An arginine on one strand of the target, its long charged side chain next to a patch of methionine and isoleucines, was the landmark of this site. The target was an NMCC_0638 family (lipo)protein from Sphingomonas, possibly a single domain of it, and the binder was a 63-residue minibinder. All structures and binding outcomes here were computed, not measured.

Target sequence: MIGTVLFGLLAQAAAVPAPSVPLVTDPRLPRMAALYEEVCLKAFPNDGAIDRAMTRKGVTPLTPEQVRVTMNDDPARGWSFDDDGKTVLVFLELPPYHACSVRWPAAAGTPDLAPYRAVADPYMATATGWITMPPTNMDRGDIHISAGGAQRMVPSGGSEALYIIDQTITDPARRAAGETGIDRRLVHQLKEG

Starting binder: MKLSKEEIKEVEEQAQYYLMMINLLEYLHKNMGFFKDDPEEYEKKKKKMEEKYEEAKKILEEQ

Co-folded model of the target and the binder:
């Protein structure tokens, strides 16, 4: 359910109820947030700065076929590197949906996003007009999407968004076959008007 | 009709909300294949949000 209907009621209430579900720590999130800050907040949208950052990290670009398959034919460049034996993917998506993202497998549960906010909040503080996205949940087919983040209008007439997006597989047979984790991604998108 | 300053701010936030949801839906569609199996439903959902965005913008233009 998209939770936007209840947002206005909470704005008028004297008290906000405490969360009823414990938050889960994603132990990789601090390192993934640091990577996101370096590549997607500080270097992006400068292609040369991204290339230099990837060269410094010693990562190998994904092949064009690997990018095509992973990005559903969305034009992009990508890199893969190892984080303690686990794969991290970074994508630079080409206009008109110019975006930079960091993706990794995460454990199930509602994550504690403090490490994400530690990089996202200072970034957003450098400009005005950011509006927080209410928690958004959508189902389609055998996929569940949980998303949050923020967006602002930029002076040139487009928009700038920061997303955190969790994708899970809901199909029981696919889950029994081992597709049980979260595909977590941090996104920085610039959209021209 | 003349809205208060608070009401204008609420309509501005509503417009920004729908634009944000349109942009998220477009990202999910292009990047992650969301609704690629049903382009008609994609366009229907997107159009609903676009209509809400335009309604809010029209109200603001009348102020």
């Amino acid at each position: 359910m998209i939770g936007t209907v209840l947002f206005g009621l909470l704005a008028q209430a004297a008290a906000v109820p405490a969360p009823s579900v414990p938050l889960v720590t994603d132990p990789r999130l601090p390192r993934m947030a640091a990577l996101y800050e370096e590549v997607c907040l500080k270097a992006f949208p400068n292609d040369g700065a991204i290339d230099r950052a990837m060269t410094r990290k010693g990562v190998t670009p994904l092949t064009p076929e690997q990018v095509r398959v992973t990005m559903n034919d969305d034009p992009a460049r990508g890199w893969s590197f190892d984080d303690d034996g686990k794969t991290v993917l970074v994508f630079l998506e080409l206009p008109p949906y110019h975006a930079c993202s960091v993706r990794w497998p995460a454990a199930a549960g509602t994550p504690d996003l403090a490490p994400y906010r530690a990089v996202a909040d200072p970034y957003m503080a450098t400009a005005t007009g950011w509006i927080t996205m209410p928690p958004t949940n959508m189902d389609r087919g055998d996929i569940h999407i949980s998303a949050g983040g923020a967006q602002r209008m930029v002076p040139s007439g487009g928009s700038e968004a920061l997303y955190i997006i969790d994708q899970t597989i809901t199909d029981p047979a696919r889950r029994a076959a081992g597709e049980t984790g979260i595909d977590r991604r941090l996104v920085h998108q610039l959209k021209e008007g | 009709m003349k809205l208060s300053k608070e009401e204008i701010k609420e309509v501005e936030e509503q417009a920004q909300y729908y634009l944000m949801m349109i942009n998220l839906l477009e990202y999910l569609h292009k990047n992650m294949g969301f609704f690629k199996d049903d382009p008609e439903e994609y366009e229907k959902k997107k159009k609903k949000m676009e209509e809400k965005y335009e309604e809010a913008k029209k109200i603001l233009e009348e102020q």

The binder laid its first helix across the target's strands, and the following loop met that arginine, R140. Each variant was compared with the parent, the best design up to that point.

## Variant 1: position 21

The binder was altered by swapping M to Q at position 21, and its predicted grip on the target stayed about as it was. In the first helix, the methionine had rested against target M133, whereas the glutamine hydrogen-bonded to target T136. One modest contact seemed to have paid for the other, and the swap was not kept.

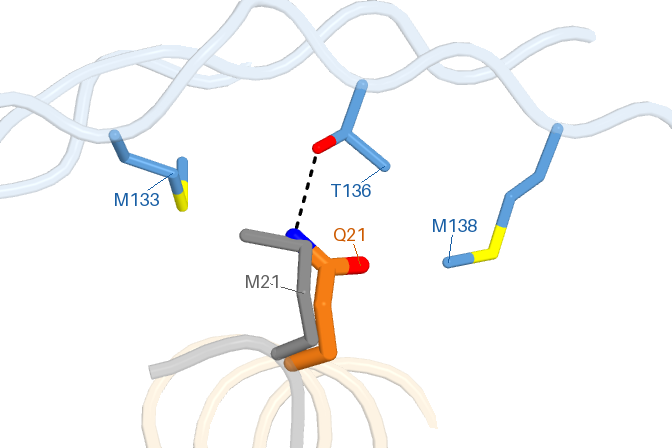
M to Q at position 21 near target M133, T136 and M138, with the old side chain gray, the new one orange and target residues blue. In every panel, a dashed line is a polar contact in that particular model; the text follows the consensus of the predictions, so the two can differ.

## Variant 2: positions 17, 28 and 37

Swapping Y to S at position 17, L to Y at position 28 and D to W at position 37 made the binder a far worse partner in the prediction. In the parent, binder Y17 lay on target P134, L28 on target M138 and I145, and D37 formed a salt bridge with target R140. The variant could not be placed reliably, so its contacts were unknown. Lost packing, crowding or the missing charge could each have contributed, and the parent stood.

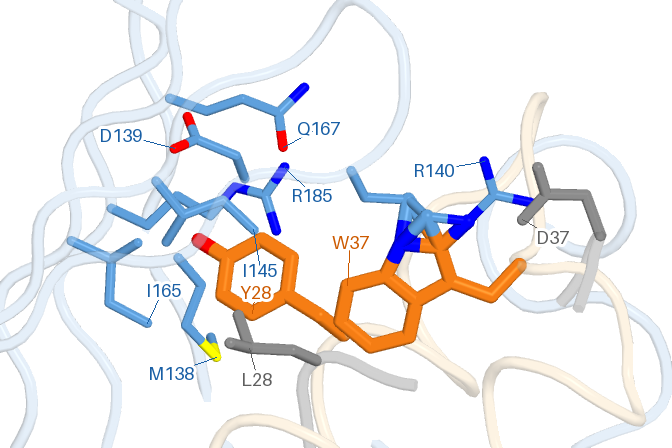
L to Y at position 28 and D to W at position 37, with target M138, R140 and I145.

## Variant 3: positions 28, 32 and 37

For predicted binding, swapping L to Y at position 28, M to R at position 32 and D to F at position 37 was severely detrimental. Again no trustworthy complex emerged, and the variant was dropped. Binder M32 had lain against target I165, Q167 and R185, where an arginine would risk repulsion from R185. This variant and the previous one shared a tyrosine at 28 and an aromatic in place of D37, making both suspect without convicting either.

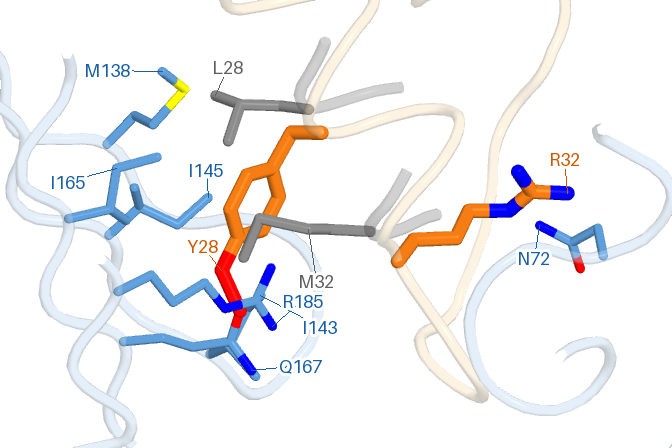
L to Y at position 28 and M to R at position 32, with target M138, I145, I165 and R185.

## Variant 4: positions 24, 33 and 34

In silico, swapping L to R at position 24, G to D at position 33 and F to I at position 34 lowered the expected affinity. Binder L24 had nestled among target M133, T136, A147 and Y163. The arginine still touched Y163 and hydrogen-bonded to target T136 and the backbone of P134 and A147, but perhaps too weakly to repay placing a charge in a largely nonpolar spot. In the loop, D33 only grazed the target, and I34 kept most of the phenylalanine's neighbours. None of the three was retained.

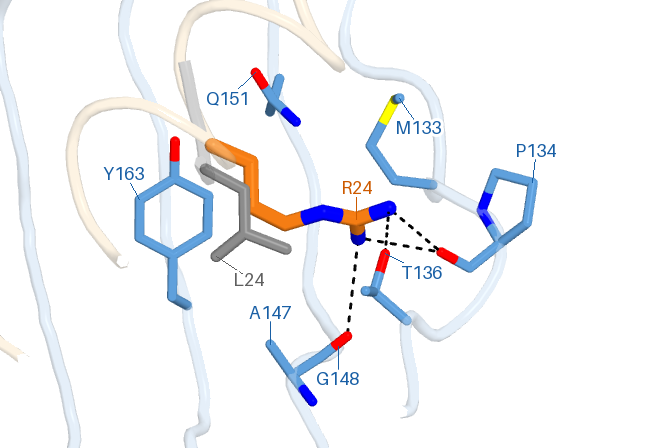
L to R at position 24, with target M133, P134, T136, A147 and Y163.

## Variant 5: position 14

Our calculations indicated that swapping Q to L at position 14 was roughly neutral toward complex formation. The glutamine, in the first helix, had no lasting contact with the target, while the leucine reached target L9 and L10. That N-terminal stretch lay outside the main site and may have been too mobile to offer much. The parent was unchanged.

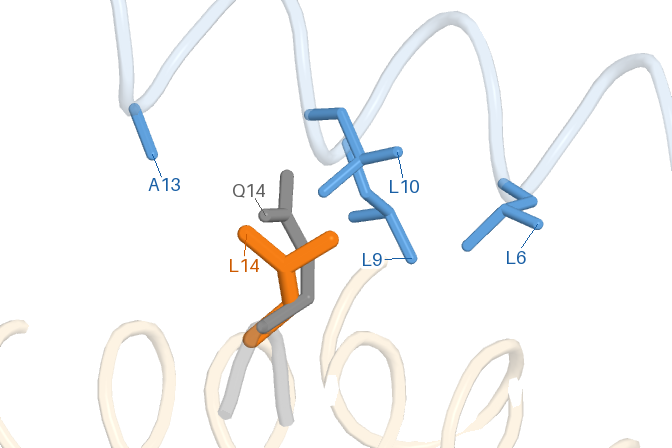
Q to L at position 14, with target L6, L9, L10 and A13.

## Variant 6: positions 14, 16 and 30

The binder was altered by swapping Q to L at position 14, Q to N at position 16 and K to R at position 30, and its modelled grip tightened. Binder Q16 had simply leaned on target I131 and M153. The shorter asparagine kept both, touched target R152, and added hydrogen bonds to target Q151 and the backbone of G129.

Farther along the helix, binder K30 had only rested on target Y97. The arginine, whose guanidinium can serve several partners at once, also formed salt bridges with target D74 and E93 and a hydrogen bond to Q189. L14 made no persistent contact and had been neutral alone, so the gain probably came from N16, R30 or both. All three swaps passed into the new parent.

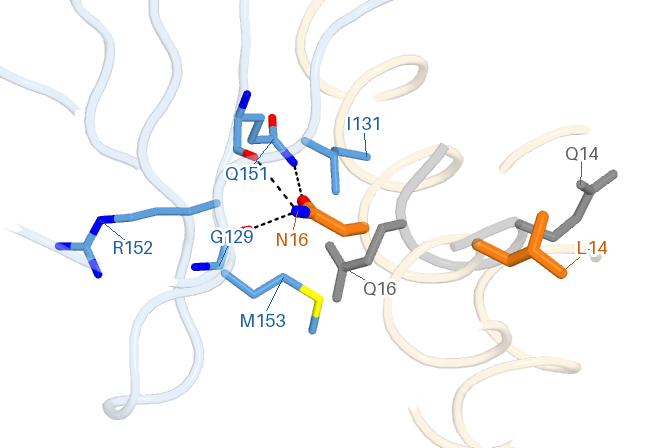
Q to N at position 16 and Q to L at position 14, with target G129, I131, Q151, R152 and M153.

## Variant 7: position 61

Swapping E to S at position 61 made no appreciable difference to how the binder was predicted to bind. Neither side chain, near the end of the second helix, held any contact with the target, so there was little to gain or lose. The glutamate stayed.

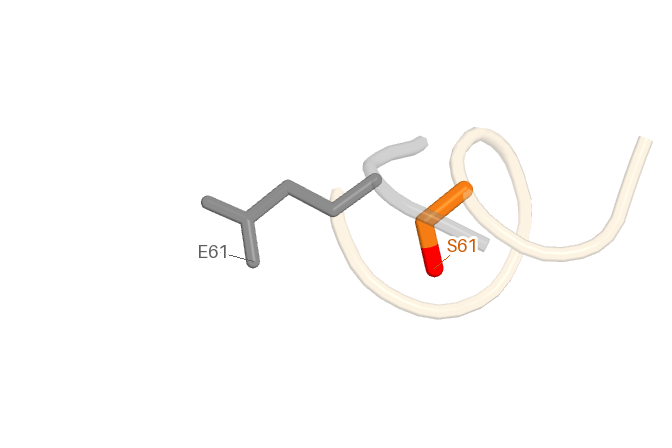
E to S at position 61, with no target residue close enough to be drawn.

## Variant 8: positions 21, 32 and 34

For computed binding, swapping M to Y at position 21, M to Y at position 32 and F to W at position 34 was strongly detrimental. Binder Y21 moved from target M133 to T136 and M138. Y32 kept target R185 but lost I165 and Q167, and W34 covered much the same patch as the phenylalanine, without its backbone hydrogen bond to target R140. Binder N16 also lost hydrogen bonds far up the helix, suggesting that the added bulk had shifted the whole binder. The variant was discarded.

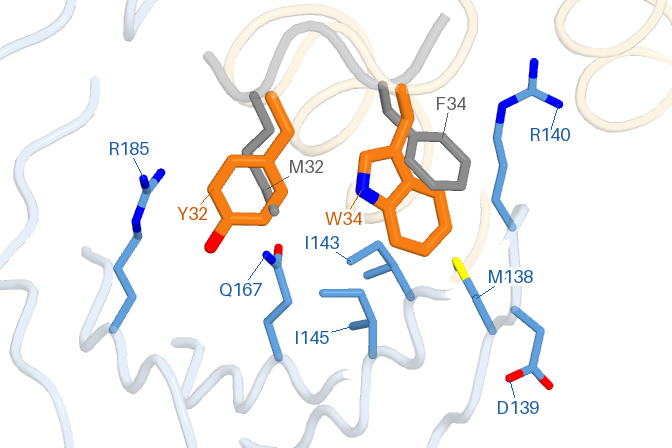
F to W at position 34 and M to Y at position 32, with target M138, R140, I143, I145 and R185.

## Variant 9: positions 17, 20 and 22

In silico, swapping Y to H at position 17, M to R at position 20 and I to F at position 22 lowered the expected affinity sharply. The histidine scarcely reached target P134, on which the tyrosine had lain. Binder M20 had touched target I131, M133, A150 and Q151, but the arginine kept only I131 and Q151. F22 merely brushed target K191, and N16 again lost hydrogen bonds. Thinner nonpolar cover around target M133 and P134 was a plausible cause, and the parent was retained.

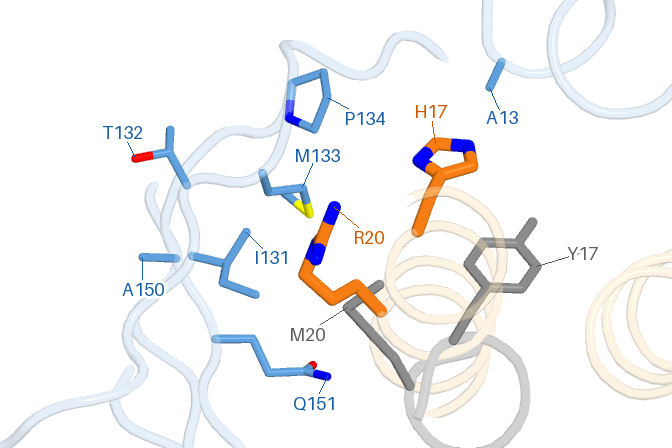
M to R at position 20 and Y to H at position 17, with target I131, M133, P134, A150 and Q151.

## Variant 10: position 53

Our calculations indicated that swapping Y to F at position 53 left complex formation essentially unaffected. Without the hydroxyl, this second-helix ring settled against target M153, which it had only skimmed before, while binder M21 lost touch with target M133. These looked like minor adjustments at the rim, and the swap was not adopted.

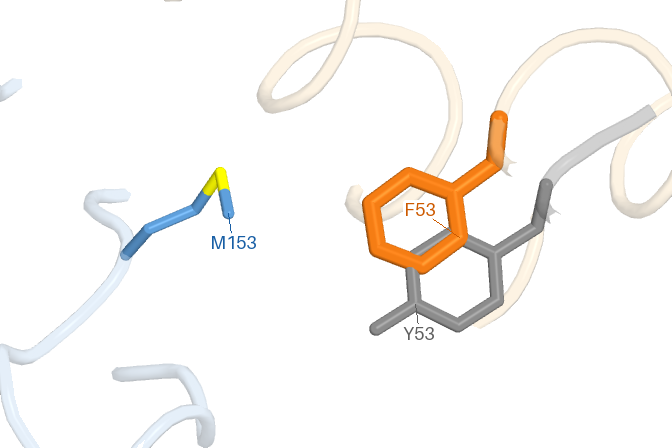
Y to F at position 53, with target M153.

## Variant 11: positions 23, 28 and 34

The binder was altered by swapping N to S at position 23, L to M at position 28 and F to E at position 34, and its predicted grip loosened greatly. Binder N23 had hydrogen-bonded to target Q151, S159 and K191; of these, the shorter serine reached only Q151. M28 lost the leucine's contact with target I165. E34 gained a salt bridge to target R140 but abandoned M138, I143 and I145. An exposed ion pair was probably poor compensation, though the losses could not be apportioned. The parent remained.

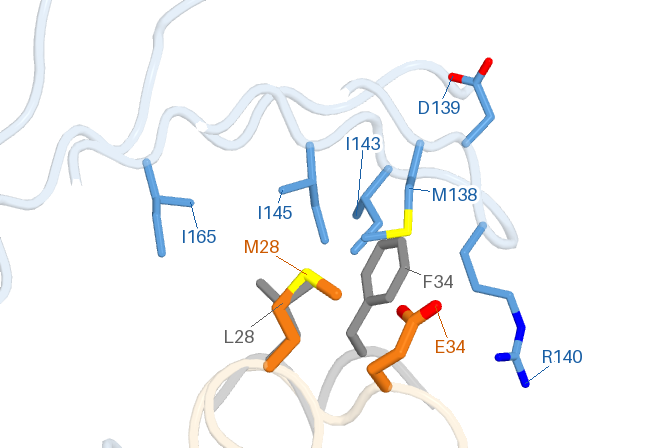
F to E at position 34 and L to M at position 28, with target M138, R140, I143, I145 and I165.

## Variant 12: position 20

Swapping M to Y at position 20 made the binder a better partner in the prediction. The tyrosine kept target M133 and Q151, gave up I131 and A150, and reached G149 and Y163. A glycine leaves open space on the face of a strand, and the flat ring probably filled it better than methionine or the arginine tried earlier. Binder N16 and Y17 also closed onto target M133 as M21 and L24 left it, and N16 lost its bond to target G129. Here the credit belonged to a single swap, and this variant became the parent.

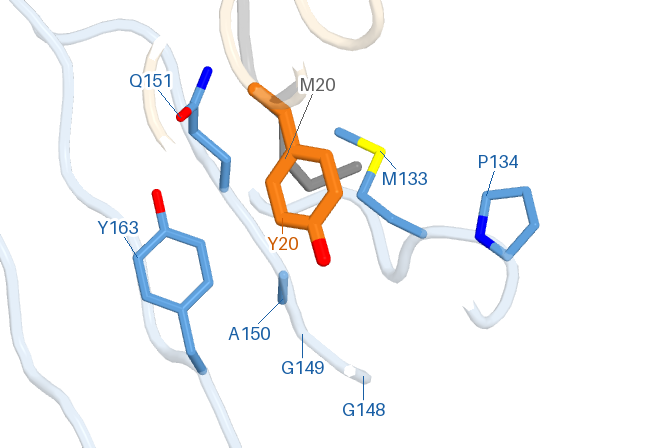
M to Y at position 20, with target M133, G149, A150, Q151 and Y163.

## Variant 13: position 38

For modelled binding, swapping D to S at position 38 was about neutral. The loop aspartate had formed a salt bridge with target R140, which the serine hardly touched. That bridge appeared dispensable, perhaps because binder D37 was still available beside it. The swap was not carried forward.

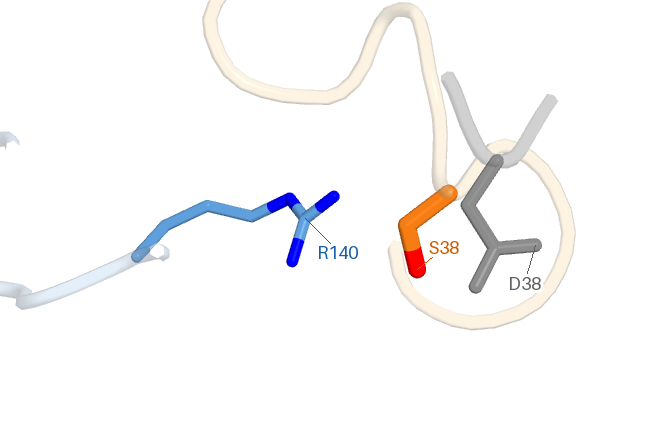
D to S at position 38, with target R140.

## Variant 14: positions 13, 21 and 57

In silico, swapping E to Y at position 13, M to Q at position 21 and K to M at position 57 left the expected affinity much the same. Binder Y13 lay on target I131 as the glutamate had, Q21 again hydrogen-bonded to target T136, and M57 reached target M153 from the second helix. Binder F34, meanwhile, lost target D139 and I143. Any peripheral gains may have been small or offset, and the parent stood.

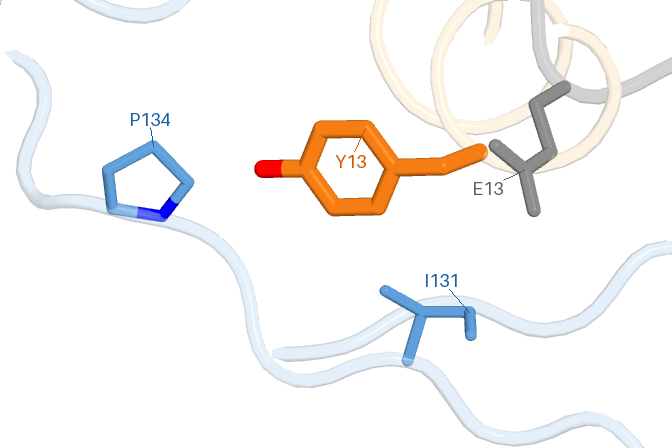
E to Y at position 13, with target I131 and P134.

## Variant 15: positions 23, 29 and 32

Our calculations indicated that swapping N to E at position 23, H to Y at position 29 and M to Y at position 32 strongly disfavored complex formation. Of the asparagine's three hydrogen bonds, E23 kept only that to target S159, and it formed no salt bridge with nearby K191. Y29 made no lasting contact where the histidine had grazed target N72. Y32 this time kept the methionine's partners, added target I145 and hydrogen-bonded to R185, so its contacts did not explain the drop. A likelier cause was the disrupted network around target Q151, where binder N16 also lost bonds. The variant was set aside.

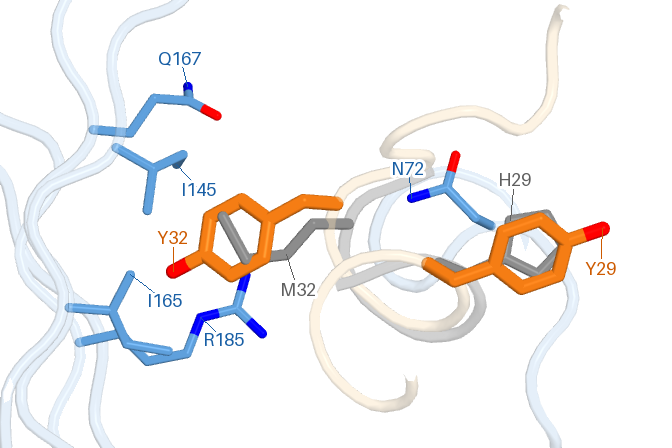
M to Y at position 32 and H to Y at position 29, with target N72, I145, I165, Q167 and R185.

## What the target wanted

The best design was variant 12, carrying Q to L at position 14, Q to N at position 16, M to Y at position 20 and K to R at position 30. It was predicted to bind far better than the starting design, with a confidently modelled interface.

Final binder: MKLSKEEIKEVEELANYYLYMINLLEYLHRNMGFFKDDPEEYEKKKKKMEEKYEEAKKILEEQ

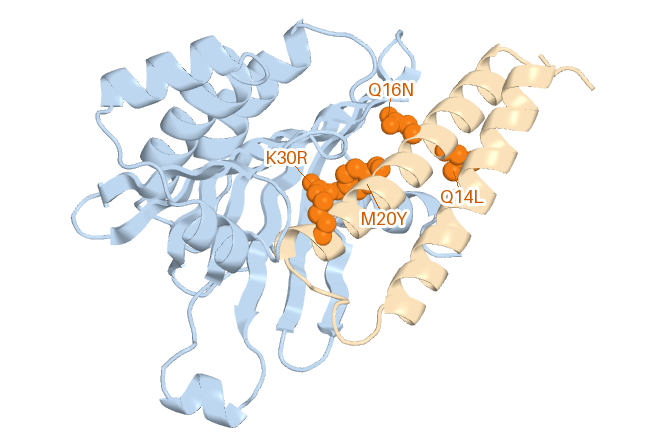
The whole final complex, with the target pale blue, the binder pale orange and the side chains that differ from the start as orange spheres.

The predictions favored a first helix alternating nonpolar packing with well-placed polar groups. The clearest preference was for tyrosine at binder position 20, over target G149 and Y163. Short amides at binder positions 16 and 23 shared target Q151, and an arginine at 30 met target E93, although N16 and R30 were only tested together. Binder L24, L28, M32 and F34 covered the nonpolar strand surface around target A147, M138, I145 and I165, while Y17 lay on target P134 and D37 paired with target R140. Binder Y27 and N31 also sat in the interface but were never varied.

The predictions argued against charges at binder positions 20, 24, 32 and 34, larger aromatics at 28, 32 and 34, and replacing Y17, N23 or D37, though all of that evidence came from combined swaps. The changes tried at positions 13, 14, 38, 53, 57 and 61, like glutamine at 21, made little computed difference, even when they added a contact.